Design review of a minibinder against a Bacillota RNA methyltransferase

The surface this binder covers on its target, an RNA methyltransferase from Bacillota, is built around a helix near the N-terminus and its flanking residues, a stretch rich in lysine and arginine. Neighbouring helices and loops add a mix of nonpolar, polar and charged groups. The binder, a miniprotein of 92 residues, meets this surface mainly with its third and fourth helices. All structures and binding outcomes here are computer predictions, and none has been measured.

Target sequence: MTEQKITSRKNPLLRQVKRLLSSRKAREEAGLFAADGTKLLTEAVRYYPGLHTVILSEGVQAEVPENVRLIRVPPDVMASLSPMQTPQGALFLCTLPGKKSYAPAPGSLLLDGIQDPGNLGTILRTADALDIPVALLEGCADPYSHKVVRASMGAVLRTQPVLTTWEEAKTACAQAGIPVAVTALSDRAKDLRQASLSRMAVVIGSEGQGVRPEILASADTELVIPMNPHCESLNAAIAAAIVMWQMKQ

Starting binder sequence: KGVEDMTAKEVVELYTEEQRALFGKKISEAANATEEELEAILEDAMYMAIMLSDSEDARDVLWDVGDVHLGDPEARQAFVDAMLEVFAKADQ

The predicted pose of the binder on its target:
């Protein structure tokens, strides 16, 4: 274990940590992301090969692999970095995963414009638990933002979603013979229980606007979750969970 | 318009009222600060303000703006002056 102490708030690494915690652009340019929490660190140590640097408050103990850079900071420095109201005393940096081409699969999810980090993290956590592949289309929150990593309870460190576009996903599914279904509130939509979801790729739409019109126009099937007539929508993560549970039936 | 072409007043106006309040608190605490201390205080205030934003795009803009407009003593002083002008108008 290589350990270093940083006591000055002016140290350039500390500014980089702040940028990684707050900026997708900074994460993409550096090829790194940052996360906060001792439990998340334990998950990264166990499951994520890209663990790069660990920053611990003085007095906080954690198991850190010998090949990972370890930095100790005073508690006031940790407080200045941490996005949490009550810092746990552990921050860590990971390399972003390598880009992967979208590989269509039956019984999989495509997320269209899921902007809320809590919803995205919850969907990723649920998909990891149910062993369902997830791809992110345009407009989603960054899965490597600290909010999404935390909301996923570390699932994103075990199983990474594929980032892709609708045009790439559409083409790949067509070539593979995998039907694409969308959730929609329309007269054409059929009860999701009457479809073979385990054989499809299912698109879940954004919280406010649902699935983009070009995706709706291209879909092979429109699905609805039957609800009381006075209800117009469900939370996006709950809708995704219902779909995912049905996929496994 | 590029970030380098923005006036200090335009920069201050990118922040919400809640974000500007964080700067106001830090600026008042810095009344007798050295230039080095002022730099650190404004960096901390900028980060706190950025973390209040829910939009990653907005945060990216605010980082880019901070790199330019809080990057040297003259720029920092112009920013402080513009921020204090906003608070003076709010007290009227």
């Amino acid at each position: 274990m290589t350990e270093q102490k940083i006591t000055s708030r002016k140290n350039p690494l500390l500014r980089q940590v702040k940028r990684l915690l707050s900026s997708r652009k900074a994460r993409e340019e550096a090829g790194l992301f940052a996360a906060d929490g001792t439990k998340l660190l334990t998950e990264a140590v166990r499951y994520y090969p890209g663990l790069h640097t660990v920053i611990l408050s003085e007095g906080v103990q954690a198991e850190v692999p010998e090949n990972v850079r370890l930095i100790r900071v005073p508690p006031d420095v940790m407080a200045s970095l941490s996005p949490m109201q009550t810092p746990q005393g552990a921050l860590f940096l990971c390399t972003l995963p390598g880009k992967k081409s979208y590989a269509p699969a039956p019984g999989s999810l495509l997320l269209d414009g899921i902007q809320d980090p809590g919803n995205l993290g919850t969907i990723l956590r649920t998909a990891d638990a149910l062993d369902i592949p997830v791809a992110l289309l345009e407009g989603c929150a960054d899965p490597y933002s600290h909010k999404v990593v935390r909301a996923s309870m570390g699932a994103v460190l075990r199983t990474q979603p594929v980032l892709t576009t609708w045009e790439e996903a559409k083409t790949a599914c067509a070539q593979a013979g995998i039907p694409v279904a969308v959730t929609a509130l329309s007269d054409r939509a059929k009860d999701l229980r009457q479809a073979s979801l385990s054989r499809m790729a299912v698109v879940i739409g954004s919280e406010g606007q649902g699935v983009r019109p070009e995706i709706l126009a291209s879909a092979d099937t429109e699905l609805v979750i039957p609800m009381n007539p006075h209800c117009e929508s469900l939370n996006a993560a709950i809708a995704a969970a219902i779909v995912m549970w049905q996929m496994k039936q | 318009k590029g970030v380098e072409d923005m006036t200090a007043k335009e920069v201050v106006e990118l922040y919400t009222e809640e974000q500007r309040a964080l700067f106001g608190k830090k600026i008042s605490e810095a009344a007798n600060a050295t230039e080095e201390e002022l730099e650190a205080i404004l960096e901390d205030a900028m980060y706190m303000a950025i973390m209040l934003s829910d939009s990653e795009d907005a945060r990216d803009v605010l980082w880019d703006v901070g790199d330019v407009h809080l990057g040297d003593p003259e720029a920092r002083q112009a920013f402080v002056d513009a921020m204090l002008e906003v608070f003076a108008k709010a007290d009227q």

Each trial is made from the current lead, the best design so far, and is compared with it.

Trial 1 makes two swaps in the starting binder, E39D and R59E. E39, on helix 3, only grazes target K10, while R59, on helix 4, rests against target S22 and near the like charge of K147. Following the two swaps, predicted binding is enhanced. D39 forms a salt bridge with target K10, and E59 keeps the S22 contact without the repulsion. Nearby, binder E56 moves its salt bridge from target R27 to R24 and gains a hydrogen bond to the backbone of target D142. Better charge matching is the likely reason, though this trial cannot divide the credit. Both swaps are carried forward.

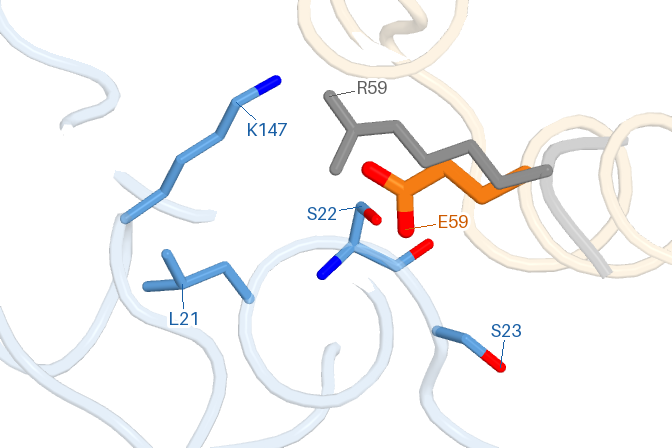
R59E beside target L21, S22, S23 and K147, with the old side chain in gray, the new one in orange and target residues in blue. Only one of the repeated predictions is pictured each time, with dashes for its possible hydrogen bonds; the description keeps to bonds found in a majority of the models.

Trial 2 is E43W, on helix 3, where the glutamate makes a salt bridge with target R15. The swap yields a binder that is predicted to grip the target more firmly than the current lead. W43 lies against target R15 and K18, and binder Y47 gains contact with target S22. The broad indole ring probably covers the long hydrocarbon stems of the basic side chains well enough to outweigh the losses, which also include binder W63's contact with K18 and binder D67's salt bridge with R15. This variant becomes the current lead.

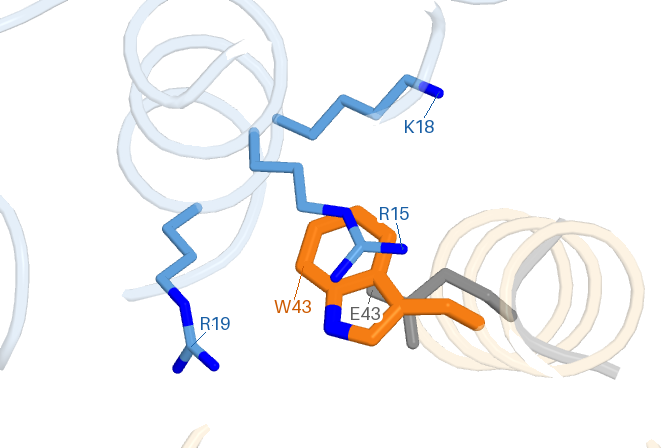
E43W with target R15, K18 and R19.

Trial 3 pairs I50L on helix 3 with E59D on helix 4. I50 hardly reaches target S22, and E59 sits against it. Given these swaps, the variant is expected to fall far short of the current lead in binding. It has no reliable modelled placement, so its contacts cannot be read. Both swaps keep the chemical class, which suggests that branching or reach matters, but either could be responsible. Neither is kept.

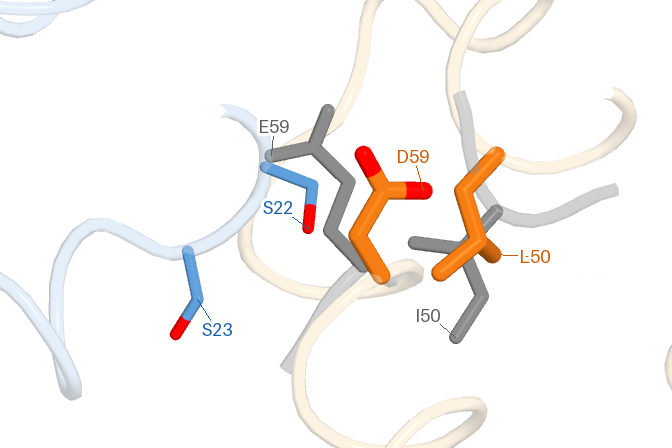
E59D and I50L with target S22 and S23.

Trial 4 is W63E, on helix 4, where the tryptophan leans on target R19 and hydrogen-bonds to S22. Following this swap, computed binding is greatly reduced, and no dependable bound arrangement emerges. An acid could in principle pair with R19, but charge apparently cannot stand in for the large ring and its hydrogen bond donor. W63 stays.

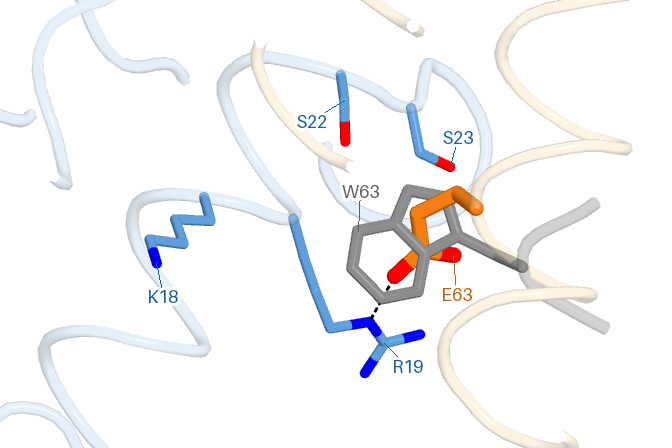
W63E with target K18, R19, S22 and S23.

Trial 5, W43A, removes the ring that covers target R15 and K18. It yields a binder predicted to hold the target far less firmly than the current lead. A43 makes no lasting contact, and binder Y47 loses its touch on target S22. Binder W63 regains target K18 and the backbone of binder S53 hydrogen-bonds to target K147, but these seem poor compensation for the lost packing. The swap is dropped.

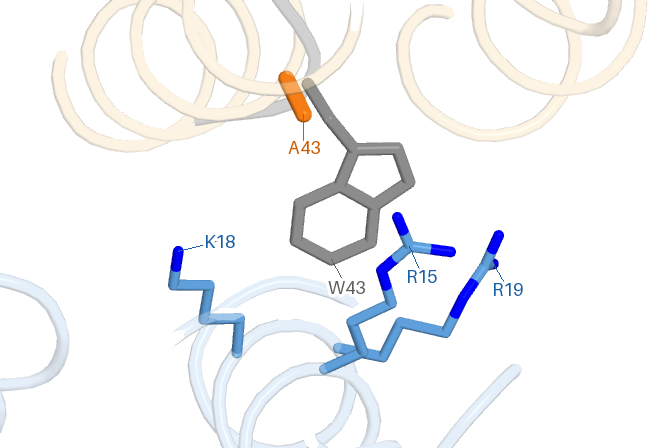
W43A with target R15, K18 and R19.

Trial 6, W43D, puts a short acid in place of the same ring over target R15 and K18. Given this swap, the variant is expected to fall short of the current lead, though by less than with alanine. D43 forms salt bridges with both residues and binder D67 recovers its bridge to R15, while binder Y47 loses target S22 and binder E56 sits near the like charge of target D142. Charge pairing at position 43 appears to recover only part of what the ring provides. W43 is retained.

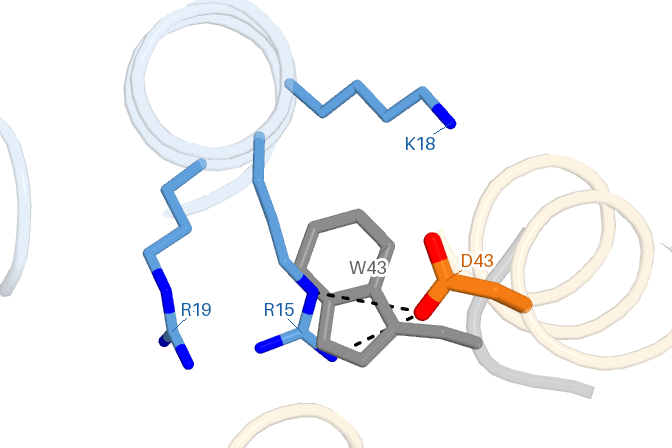
W43D with target R15, K18 and R19.

Trial 7 is E56A, on helix 4. The glutamate forms a salt bridge with target R24, lies against A141 and D142, and hydrogen-bonds to the D142 backbone. Following the swap, modelled binding drops sharply. A56 merely touches R24, and binder Y47 again loses target S22. A methyl group can make neither polar interaction, which probably loosens this edge of the interface. The current lead is unchanged.

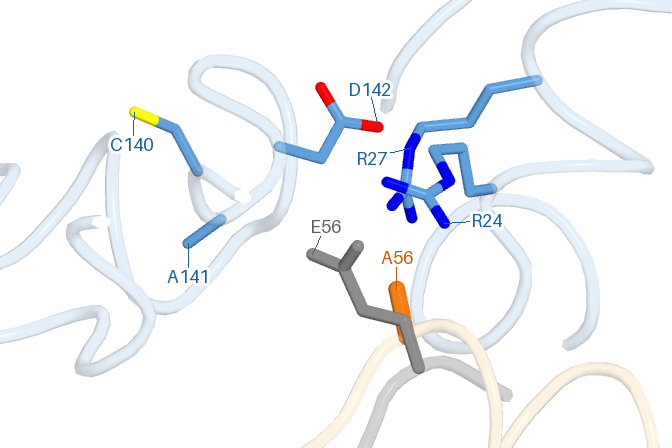
E56A with target R24, R27, C140, A141 and D142.

Trial 8, W63Y, puts a different aromatic where tryptophan meets target R19 and S22. The resulting binder is predicted to grip far less firmly than the current lead, and it cannot be placed on the target with confidence. Since neither tyrosine nor glutamate substitutes, the position likely depends on the size of the indole and the placement of its NH group. W63 remains.

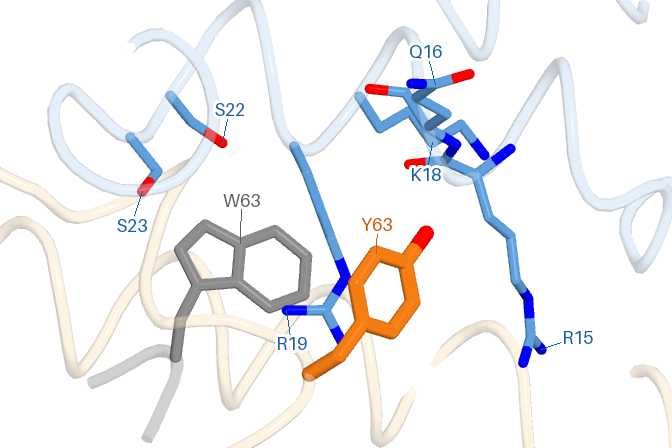
W63Y laid onto the earlier design's pose, with target R15, Q16, K18, R19, S22 and S23.

Trial 9 combines Y47A and E59K. Y47, on helix 3, nestles against target K18 and S22 and hydrogen-bonds to the backbone of L81, while E59 also touches S22. Given this pair, the variant is expected to bind much more weakly than the current lead. No trustworthy complex is modelled. Losing the ring and bringing a positive charge to a basic surface could both contribute, and neither swap is kept.

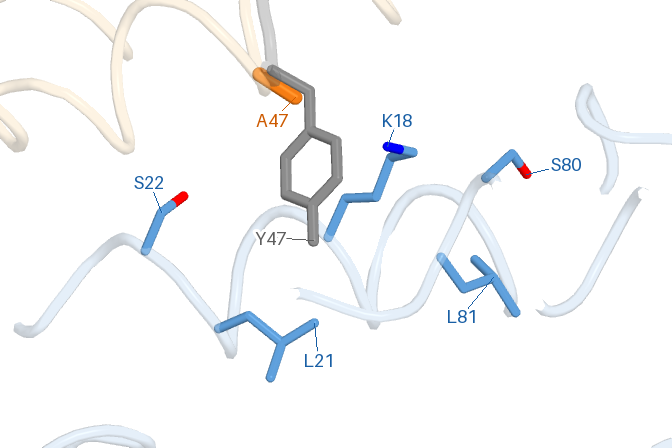
Y47A with target K18, L21, S22, S80 and L81.

Trial 10, E59R, restores the starting residue where the glutamate contacts target S22. Following this reversal, predicted binding is reduced. R59 still touches S22 but again lies near target K147. Binder E56 shifts its salt bridge back from target R24 to R27 and loses its hydrogen bond to D142, although binder D54 gains a bridge to K147. This single swap supports a real contribution from R59E in trial 1, probably through charge and the positioning of E56. E59 stays.

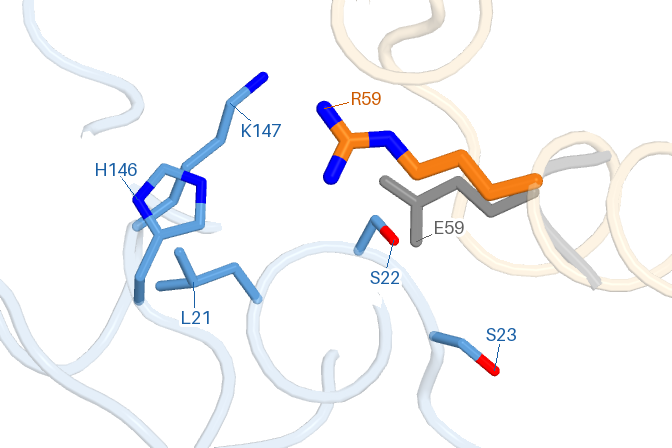
E59R with target L21, S22, S23, H146 and K147.

Trial 11 makes E59K alone, at the same contact with target S22. It yields a binder with a weaker computed grip than the current lead. K59 keeps the contact and binder D54 pairs with target K147, but binder E56 loses its bridge to target R24 and its hydrogen bond to D142. Lysine shows no close approach to K147, so the disturbance of E56 may be the cost common to both basic residues. The milder loss than in trial 9 suggests that Y47A added harm there. The swap is set aside.

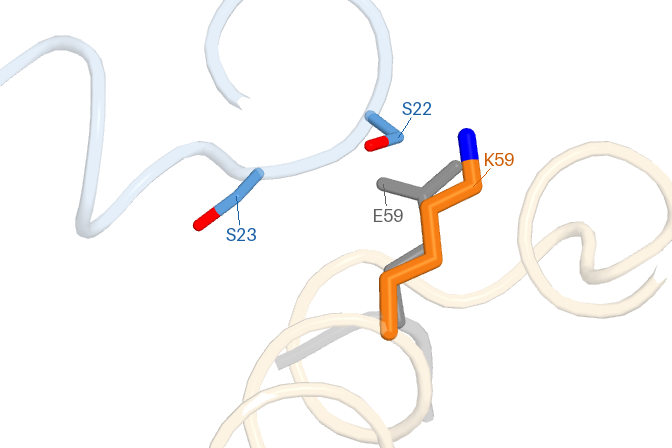
E59K with target S22 and S23.

Trial 12 is E36W, on helix 3, where the glutamate of the current lead only brushes target K10. Given this swap, the variant is expected to trail the current lead by a wide margin, and its position on the target is uncertain. So light a contact does not explain so large a loss. E36 is kept.

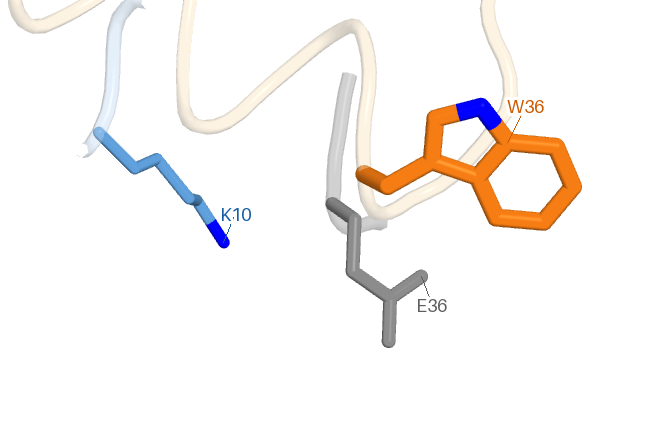
E36W laid onto the earlier design's pose, with target K10.

Trial 13 joins D44E with E56Q. D44, on helix 3, makes salt bridges with target R9 and K18, and E56 links target R24 with A141 and D142. Following these swaps, predicted binding is reduced. E44 keeps only the K18 bridge. Q56 preserves the contacts with A141 and D142 and hydrogen-bonds to target R24 and S145, but has no charge to pair. Either lost salt bridge could account for the decline, and the surviving contacts may explain why it is smaller than with E56A. Neither swap is adopted.

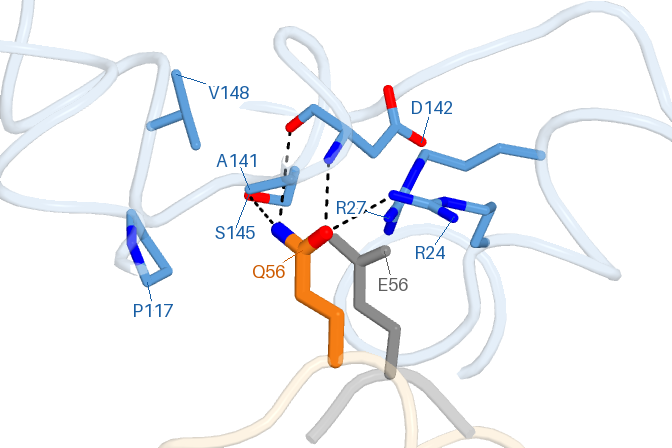
E56Q with target R24, R27, P117, A141, D142, S145 and V148.

Trial 14 makes A40I and Y47V, both on helix 3. A40 scarcely meets target R15, while Y47 contacts target K18, S22 and the L81 backbone. Together they yield a binder predicted to hold far less firmly than the current lead, with no well-defined bound position. Valine lacks the reach and hydroxyl of tyrosine, and isoleucine may crowd R15, but the effects cannot be separated. Both are dropped.

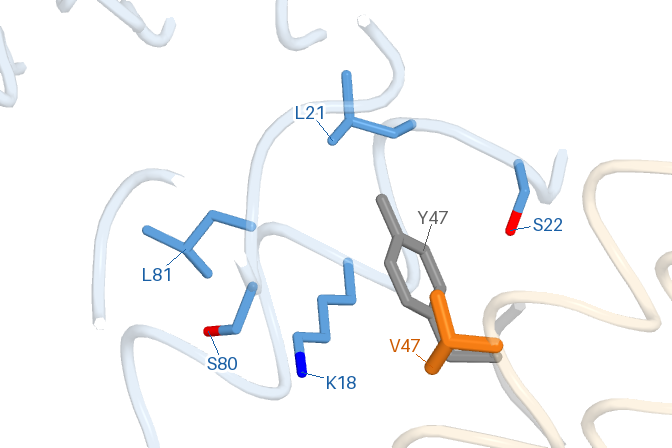
Y47V with target K18, L21, S22, S80 and L81.

The best design overall is the one from trial 2, carrying E39D, E43W and R59E. Its interface is modelled with confidence, and it is predicted to bind far better than the starting design.

Final binder sequence: KGVEDMTAKEVVELYTEEQRALFGKKISEAANATEEELDAILWDAMYMAIMLSDSEDAEDVLWDVGDVHLGDPEARQAFVDAMLEVFAKADQ

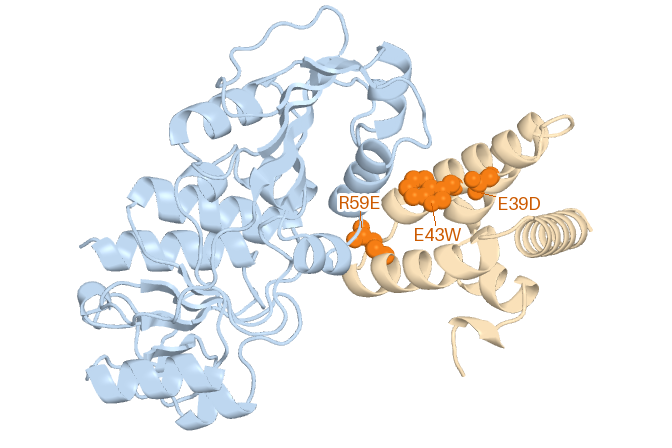
The whole final complex, with the target in pale blue, the binder in pale orange and the side chains that differ from the start as orange spheres.

The predictions favor a binder that lays large aromatic side chains along the target's basic helix. These are tryptophan at 43 over target R15 and K18, tryptophan at 63 against R19 and S22, and probably tyrosine at 47 reaching the L81 backbone, though that position is only changed alongside others. Binder M51 adds packing against target L21, S22, P83 and H146, but is untested.

Around this centre the predictions favor acids, most clearly glutamate at 56, between target R24 and the D142 backbone, and glutamate at 59, beside target S22. Binder D39, D44, D64 and D67 make further modelled salt bridges whose individual worth is not established. The changes to avoid are a positive charge at 59, a smaller residue in place of either tryptophan, alanine at 56 and tryptophan at 36. Basic as this surface is, an acid at 43 or 63 is predicted to serve it less well than an indole ring.